# Designing a minibinder against a PTS subunit IIA

The target is PTS sugar transporter subunit IIA from Devosia sp.

Target sequence: MELADILAEDAVLDCTGVTSKRQLFDILSKKASEITGKDQNDILAAIAGREELGSTGLGNGIAIPHGKLNGLKGVTAVFARLDTPIDFDAVDDQPVDVVIMLLAPVGAGADHLKALSRVAR

Starting binder: DEEDEEEEEELRILRKLRSLFRAVRALFRRRIRERLKEAAKSGKKKKARRREIKQFIRMQQVMLQIMLEFFEDDQQ

Structure prediction before any mutation:
């Protein structure tokens, strides 16, 4: 199974000339804004704010920047492949060249999972 | 009813995350195999295998944490 098969409904980017995490986040936020209609600066703040709490670099050149936004209907995913790996402070100290940004709705699932768990059990 | 529709939406989100994470795990495993092939050329495959297993486990923990964060009630 390929990432492109899963992301057929979302965006796939081949990025050239990206040299920093901030530049990457700007590109991802712009694309996600085009997909969702949400403000680009709100998207940037969400993923950058989460990244400040701890790197989202998984290791082996892969990172999953992510955040939550009000008004989303479901998960939005943007895949980016970088022609030159960039520093990401990943857990294995390797630079990142495959990035999957994930945006999810604020609070949409939490109350229902809690209530469902309570009733079902 | 509205509760059933919200439950279906949550399950749709979980299914999409599950599919995405399965593909990420597959990519991660492929890159591990490439690193182990490189390590075998220098006679260090056993040490490298232990390191890669630990990193695969840590990657799984990060993915689980992302799912928990997405379904956590946010009061901010």
């Amino acid at each position: 199974m390929e990432l492109a098969d899963i992301l057929a409904e979302d965006a796939v980017l081949d990025c050239t000339g990206v040299t920093s995490k901030r530049q990457l986040f700007d590109i991802l936020s712009k694309k996600a804004s085009e997909i969702t209609g949400k403000d680009q600066n709100d998207i940037l703040a969400a993923i950058a704010g989460r990244e400040e709490l701890g790197s989202t670099g998984l290791g082996n050149g892969i990172a999953i920047p992510h955040g939550k936004l009000n008004g989303l209907k479901g998960v939005t995913a943007v895949f980016a492949r970088l022609d030159t790996p960039i520093d990401f402070d990943a857990v294995d100290d390797q630079p990142v060249d495959v990035v999957i940004m994930l945006l999810a709705p604020v609070g949409a699932g939490a109350d229902h999972l809690k209530a469902l768990s309570r009733v079902a059990r | 009813d509205e509760e059933d529709e919200e439950e279906e939406e949550e399950l749709r989100i979980l299914r999409k995350l599950r599919s995405l994470f399965r593909a990420v795990r597959a990519l991660f495993r492929r890159r591990i195999r490439e690193r182990l092939k490189e390590a075998a050329k220098s006679g260090k495959k056993k040490k490298a295998r232990r390191r890669e297993i630990k990193q695969f486990i840590r990657m799984q923990q990060v993915m689980l944490q992302i799912m928990l964060e997405f379904f956590e009630d946010d009061q901010q």

All structures and effects on binding described here are computer predictions, not laboratory measurements.

## 1. A23E + F71I

Binder A23, in helix 1, rests against target L3, and binder F71, in helix 2, against target L113. Expected affinity is essentially unchanged, so the starting design remains the incumbent, the best so far. Neither new side chain keeps a steady contact, which suggests that both hydrophobic contacts are dispensable.

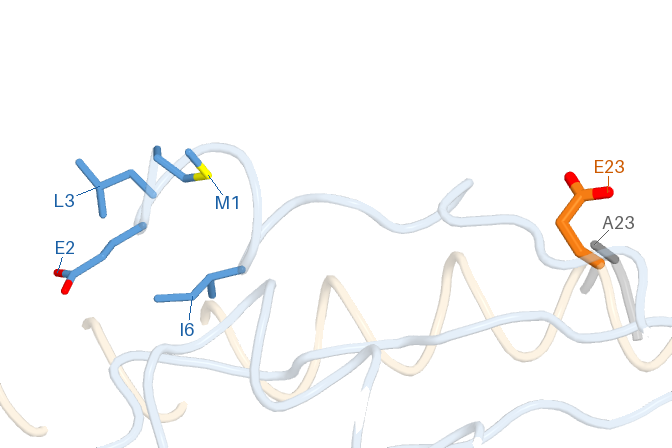
A23E near target L3 and I6, with the old side chain gray, the new one orange and target residues blue. These views use one predicted model apiece and draw its polar contacts as dashes; the text goes by what most predictions agree on, which may be fewer bonds.

## 2. F28W + E69K

Binder F28 covers the target's L58–I62 loop. Binder E69 forms a salt bridge with target R50 and hydrogen bonds with H66 and, through its backbone, K68. The pair is expected to reduce affinity sharply and is discarded. No reliable binding mode emerges. Tryptophan may crowd the loop, or lysine may be repelled by R50.

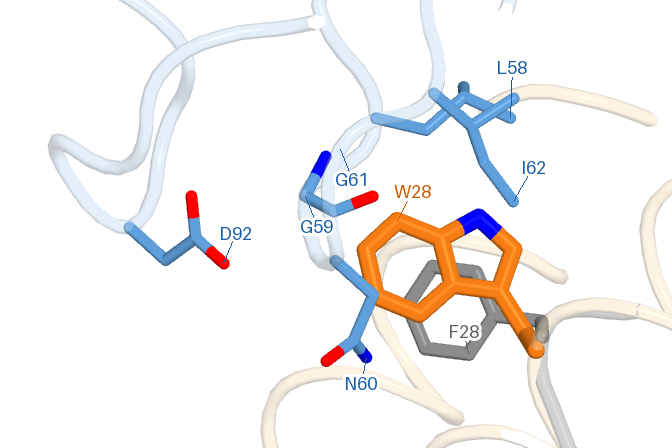
F28W overlaid on the earlier pose, beside target L58, N60 and I62.

## 3. E69R + E72P

Binder E69 pairs with target R50, while the backbone of E72, just past helix 2, hydrogen-bonds to target K68. This variant is expected to reduce affinity greatly, and the incumbent stays. Its placement is uncertain. Arginine brings positive charge to an already basic site, and proline restricts the backbone, so either could be responsible.

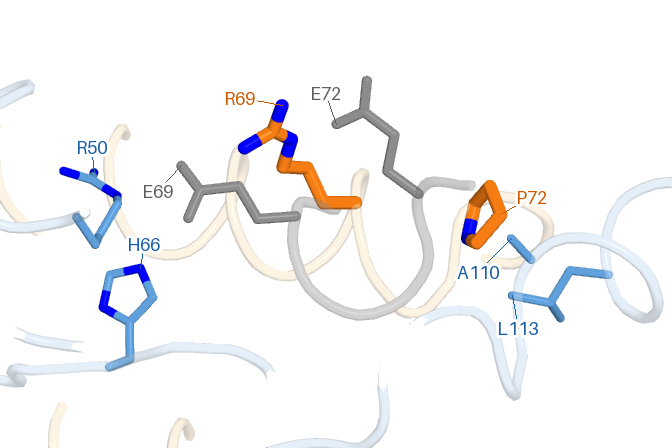
E69R + E72P overlaid on the earlier pose, with target R50 and H66.

## 4. S19E + L27V + F28H + R31Y

In binder helix 1, S19 grazes target I6, L27 touches I62 and V98, and F28 covers the L58–I62 loop. Binder R31 bonds to the target's N60 backbone and pairs with D97. Together the mutations are expected to reduce affinity severely and are dropped. The binder cannot be placed with confidence, perhaps because it gives up hydrophobic bulk and a salt bridge at once.

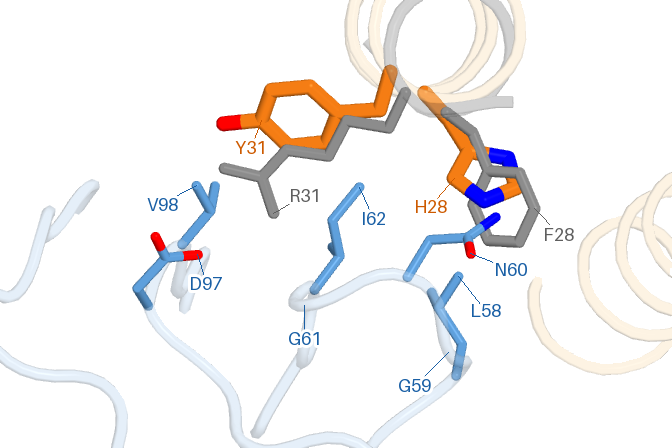
R31Y + F28H near target L58, N60, I62 and D97.

## 5. D1S + E10K + L20I + E69D

Binder D1 has no lasting contact, E10 touches target G109 and H112, L20 touches I6, and E69 pairs with R50. Little change in affinity is expected, and the incumbent holds. Binder K10 still touches target H112, and I20 shifts to L102. Binder D69 keeps the salt bridge and hydrogen bonds, so a shorter acid apparently suffices.

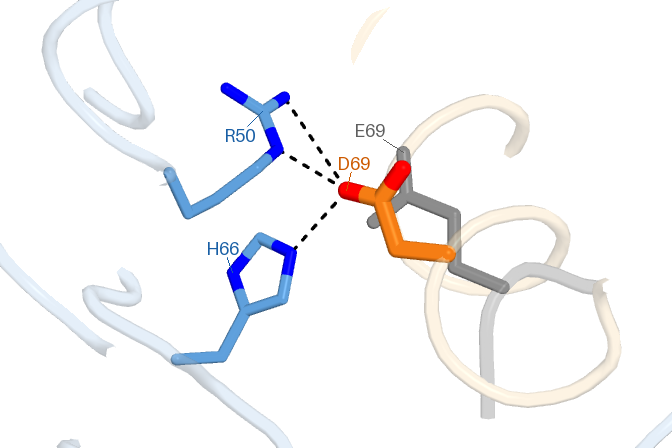
E69D beside target R50 and H66.

## 6. E10K + I32M + K37A + Q55L

Binder E10 lies against target G109 and H112. Binder I32 brushes target N60, Q55 brushes N60 and D92, and K37 has no steady partner. The variant is expected to leave affinity about level and is not kept. Binder L55 now leans on target D92, while K10 makes no lasting contact, suggesting that position 10 contributes little.

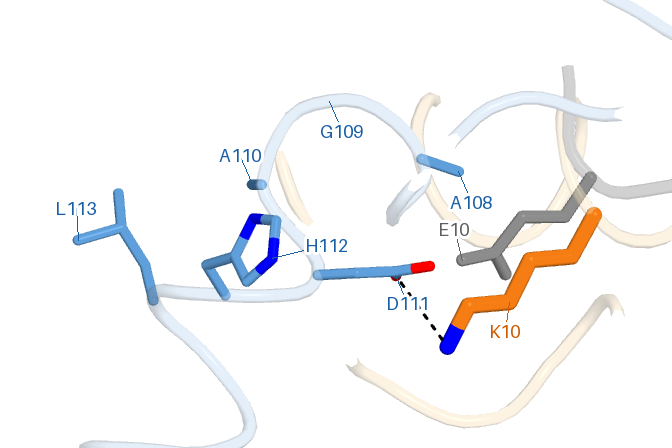
E10K near target G109 and H112.

## 7. F21I + R31L + E69Q + F70I

Binder F21 touches target L102, and F70 nestles among H66, K68, L102 and A104. Binder R31 and E69 pair with target D97 and R50, respectively. A steep reduction in affinity is expected, so the incumbent remains. No dependable pose is found. Removing aromatic rings and charges together probably costs too much, though their shares cannot be separated.

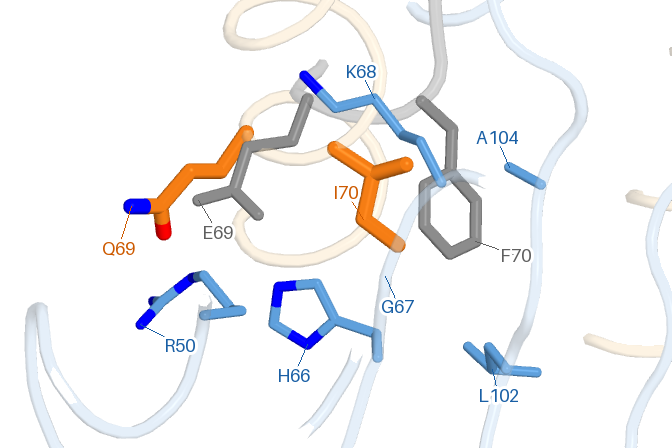
F70I + E69Q among target R50, H66, K68, L102 and A104.

## 8. L17A + F70Y

Binder L17 contacts target V75, and F70 occupies the site around target H66 and L102. These mutations are expected to reduce affinity greatly and are rejected. Binder A17 no longer reaches V75, and I13 loses target P105. Binder Y70 stays in the site but loses target K68. Lost packing in helix 1, or a hydroxyl poorly suited to this largely nonpolar site, may explain the drop.

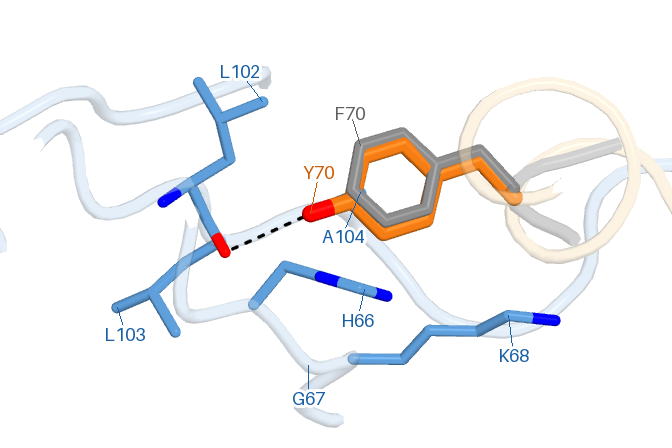
F70Y among target H66, K68, L102 and A104.

## 9. A23I + I66S

Binder A23 touches target L3, and binder I66 lies against target I64 and H66. The pair is expected to reduce affinity, leaving the incumbent in place. Binder I23 adds target I6, but S66 loses I64, and L27 comes away from I62 and V98. Small, polar serine plausibly leaves a hydrophobic surface uncovered, while the larger residue at 23 may displace helix 1.

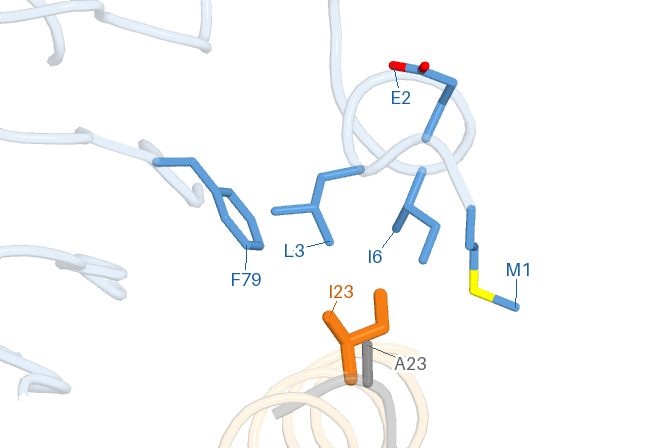
A23I near target L3 and I6.

## 10. E52Q + Q55Y

In binder helix 2, E52 grazes target N60, and Q55 grazes N60 and D92. This variant is expected to enhance affinity and becomes the incumbent. Binder Q52 hydrogen-bonds to target N60, Y55 lies against V91 and D92, and K16 gains a bond to the V75 backbone. The ring may supply useful packing, and removing an acid near target D92 may ease repulsion.

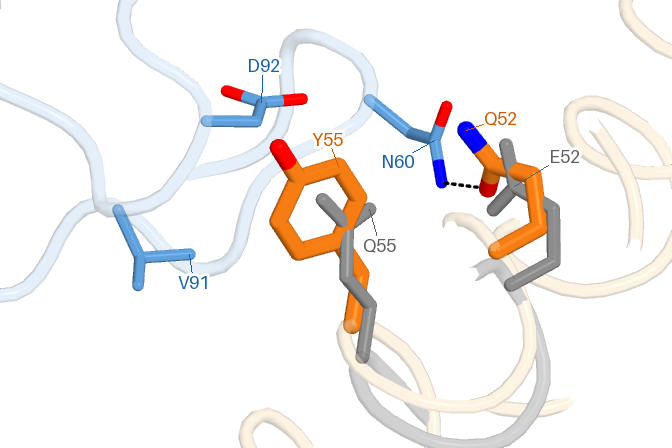
Q55Y + E52Q beside target N60, V91 and D92.

## 11. E3V + A23D + E69R + E72D

Binder E3 has no stable contact, A23 touches target E2 and L3, E69 pairs with R50, and E72 brushes K68. The set is expected to reduce affinity drastically and is discarded. The pose is unreliable, as in both earlier variants with a positive charge at 69. Repulsion by target R50 is a reasonable suspect, although that mutation never appears alone.

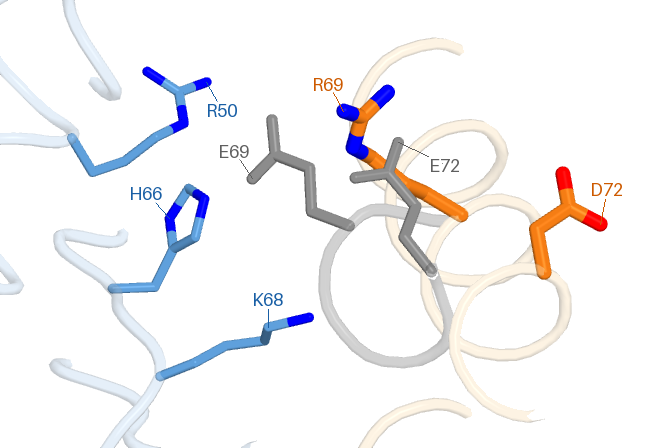
E69R + E72D overlaid on the earlier pose, with target R50, H66 and K68.

## 12. Y55L + R58H + E69D + Q75N

Binder Y55 touches target V91 and D92, R58 touches V91, E69 pairs with R50, and Q75 has no steady partner. Enhanced affinity is expected, and all four mutations pass into the new incumbent. Binder L55 keeps target D92, H58 keeps V91, and F70 adds G67. Binder D69 retains only the backbone bond to target K68, so the R50 salt bridge appears unnecessary. The contacts do not clearly explain the gain.

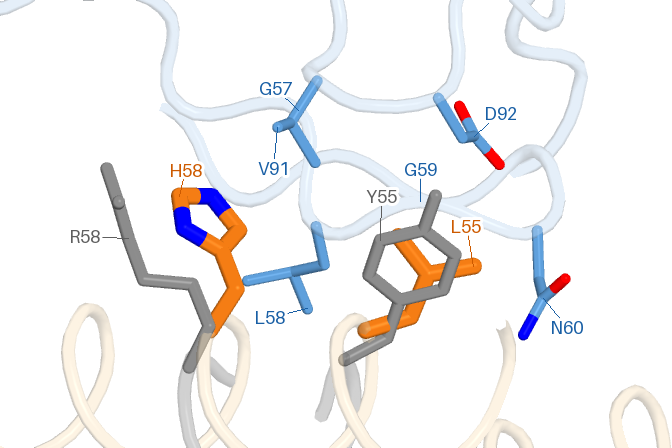
Y55L + R58H near target V91 and D92.

## 13. E9D + L20K

Binder E9 skims target K73, and L20 sits against target I6 and A77. Affinity is expected to stay much the same, so neither mutation is kept. Binder D9 has no lasting contact. Binder K20 touches target A77 and L102 and forms a salt bridge with D10. Lysine's hydrocarbon stem probably stands in for leucine while its charged tip reaches the acid.

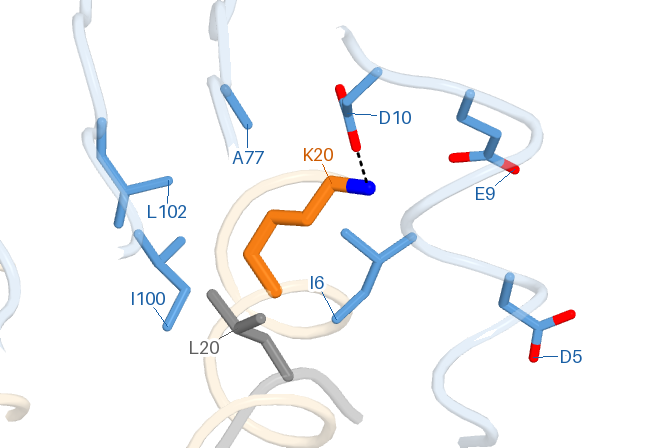
L20K among target D10, A77 and L102.

## 14. L27M + I66Q

Binder L27 contacts target I62 and V98, and I66 contacts target I64 and H66. This pair is expected to reduce affinity substantially, and the incumbent stands. Binder M27 keeps target V98 and trades I62 for L3 and I100. Binder Q66 loses target I64, as serine did, hinting that this position needs a nonpolar side chain, though methionine may share the cost.

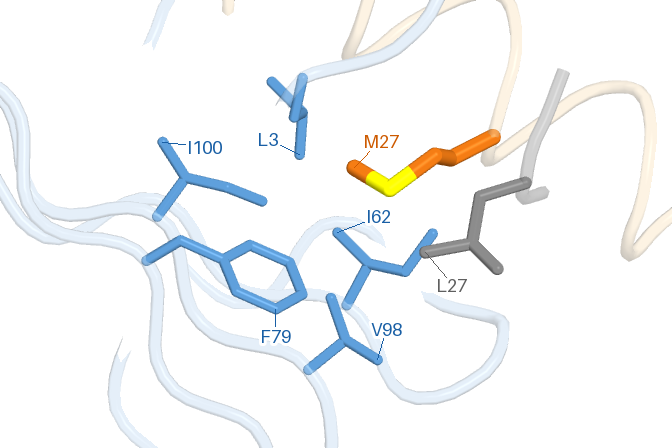
L27M among target L3, I62, V98 and I100.

## 15. E2W + R12W + Q52Y

Binder E2 and R12 make no steady contacts, while Q52 hydrogen-bonds to target N60. A large reduction in affinity is expected, and the variant is set aside. None of the new aromatic residues engages the target steadily. Losing the Q52 bond may matter, but binder F28 and R35 gain bonds to N60, so the contacts leave the size of the drop unexplained.

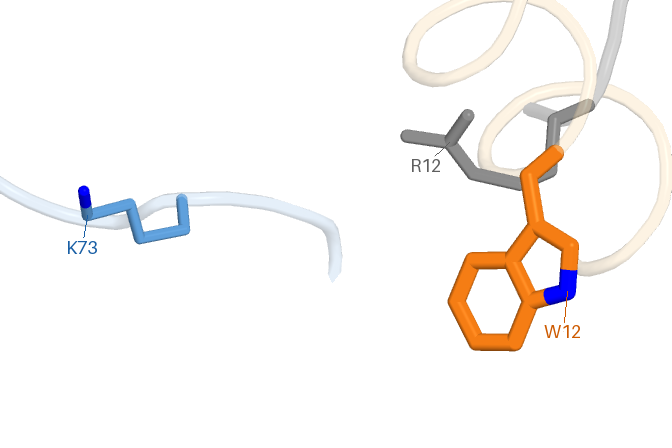
R12W with target K73.

## 16. E6K + L20I + F71L

In the incumbent, binder E6 and F71 lack steady contacts, and L20 touches target I6 and A77. The combination is expected to enhance affinity and takes over as incumbent. Binder I20 moves onto target L102, F21 gains I64, and F70 gains L103, while K6 and L71 remain unengaged. Closer hydrophobic packing may account for the gain, but L20I also appeared in the neutral variant 5 and cannot take sole credit.

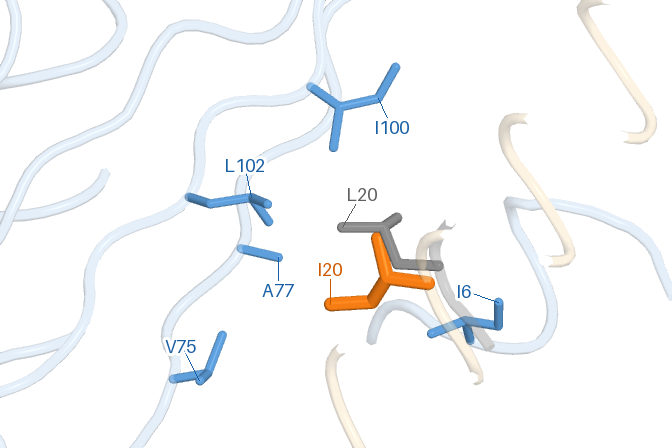
L20I among target I6, A77 and L102.

## 17. F28I + I66T + D69H

Binder F28 covers the target's L58–I62 loop, I66 touches I64 and H66, and D69 bonds to K68 through its backbone. The variant is expected to reduce affinity and is not adopted. Binder I28 loses target G59 and N60, and T66 loses I64, while H69 keeps the backbone bond. Reduced coverage by the smaller side chains at 28 and 66 is a likely cause.

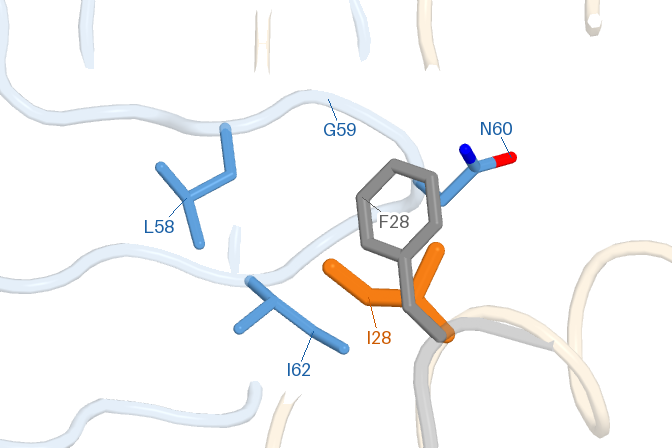
F28I beside target L58, G59, N60 and I62.

## The final design

Variant 16 is the best overall and is expected to enhance affinity greatly over the start, with a confidently modelled interface. It carries E6K + L20I + E52Q + Q55L + R58H + E69D + F71L + Q75N.

Final binder: DEEDEKEEEELRILRKLRSIFRAVRALFRRRIRERLKEAAKSGKKKKARRRQIKLFIHMQQVMLQIMLDFLEDDNQ

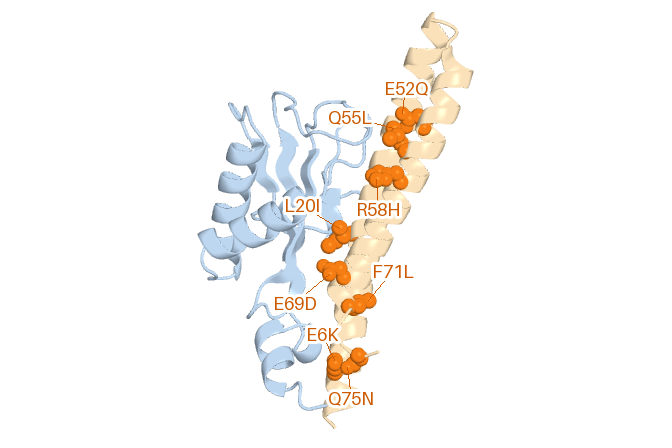
The final complex, with the target pale blue, the binder pale orange and side chains that differ from the start as orange spheres.

## What this target wants

The predictions favor hydrophobic packing from both binder helices. In helix 1, L17 covers target V75, I20 and F21 meet L102, L27 sits on I62 and V98, and F28 spans the L58–I62 loop. In helix 2, M59 and V62 meet target L58, I66 covers I64, and F70 fills the site between H66 and A104. Phenylalanine is favored at 28 and 70, leucine at 17 and 27, and isoleucine at 66.

Around this core, the predictions favor binder R31 reaching target N60 and D97, Q52 bonding to N60, and leucine or tyrosine at 55 against D92. An acid suits binder position 69 even without a salt bridge, while positions 10, 20 and 71 appear more tolerant.

The changes to avoid are positive charge at binder position 69, polar residues at 66, replacement of the core phenylalanines, and large aromatics that find no partner. Because every variant combines mutations, these preferences remain inferences.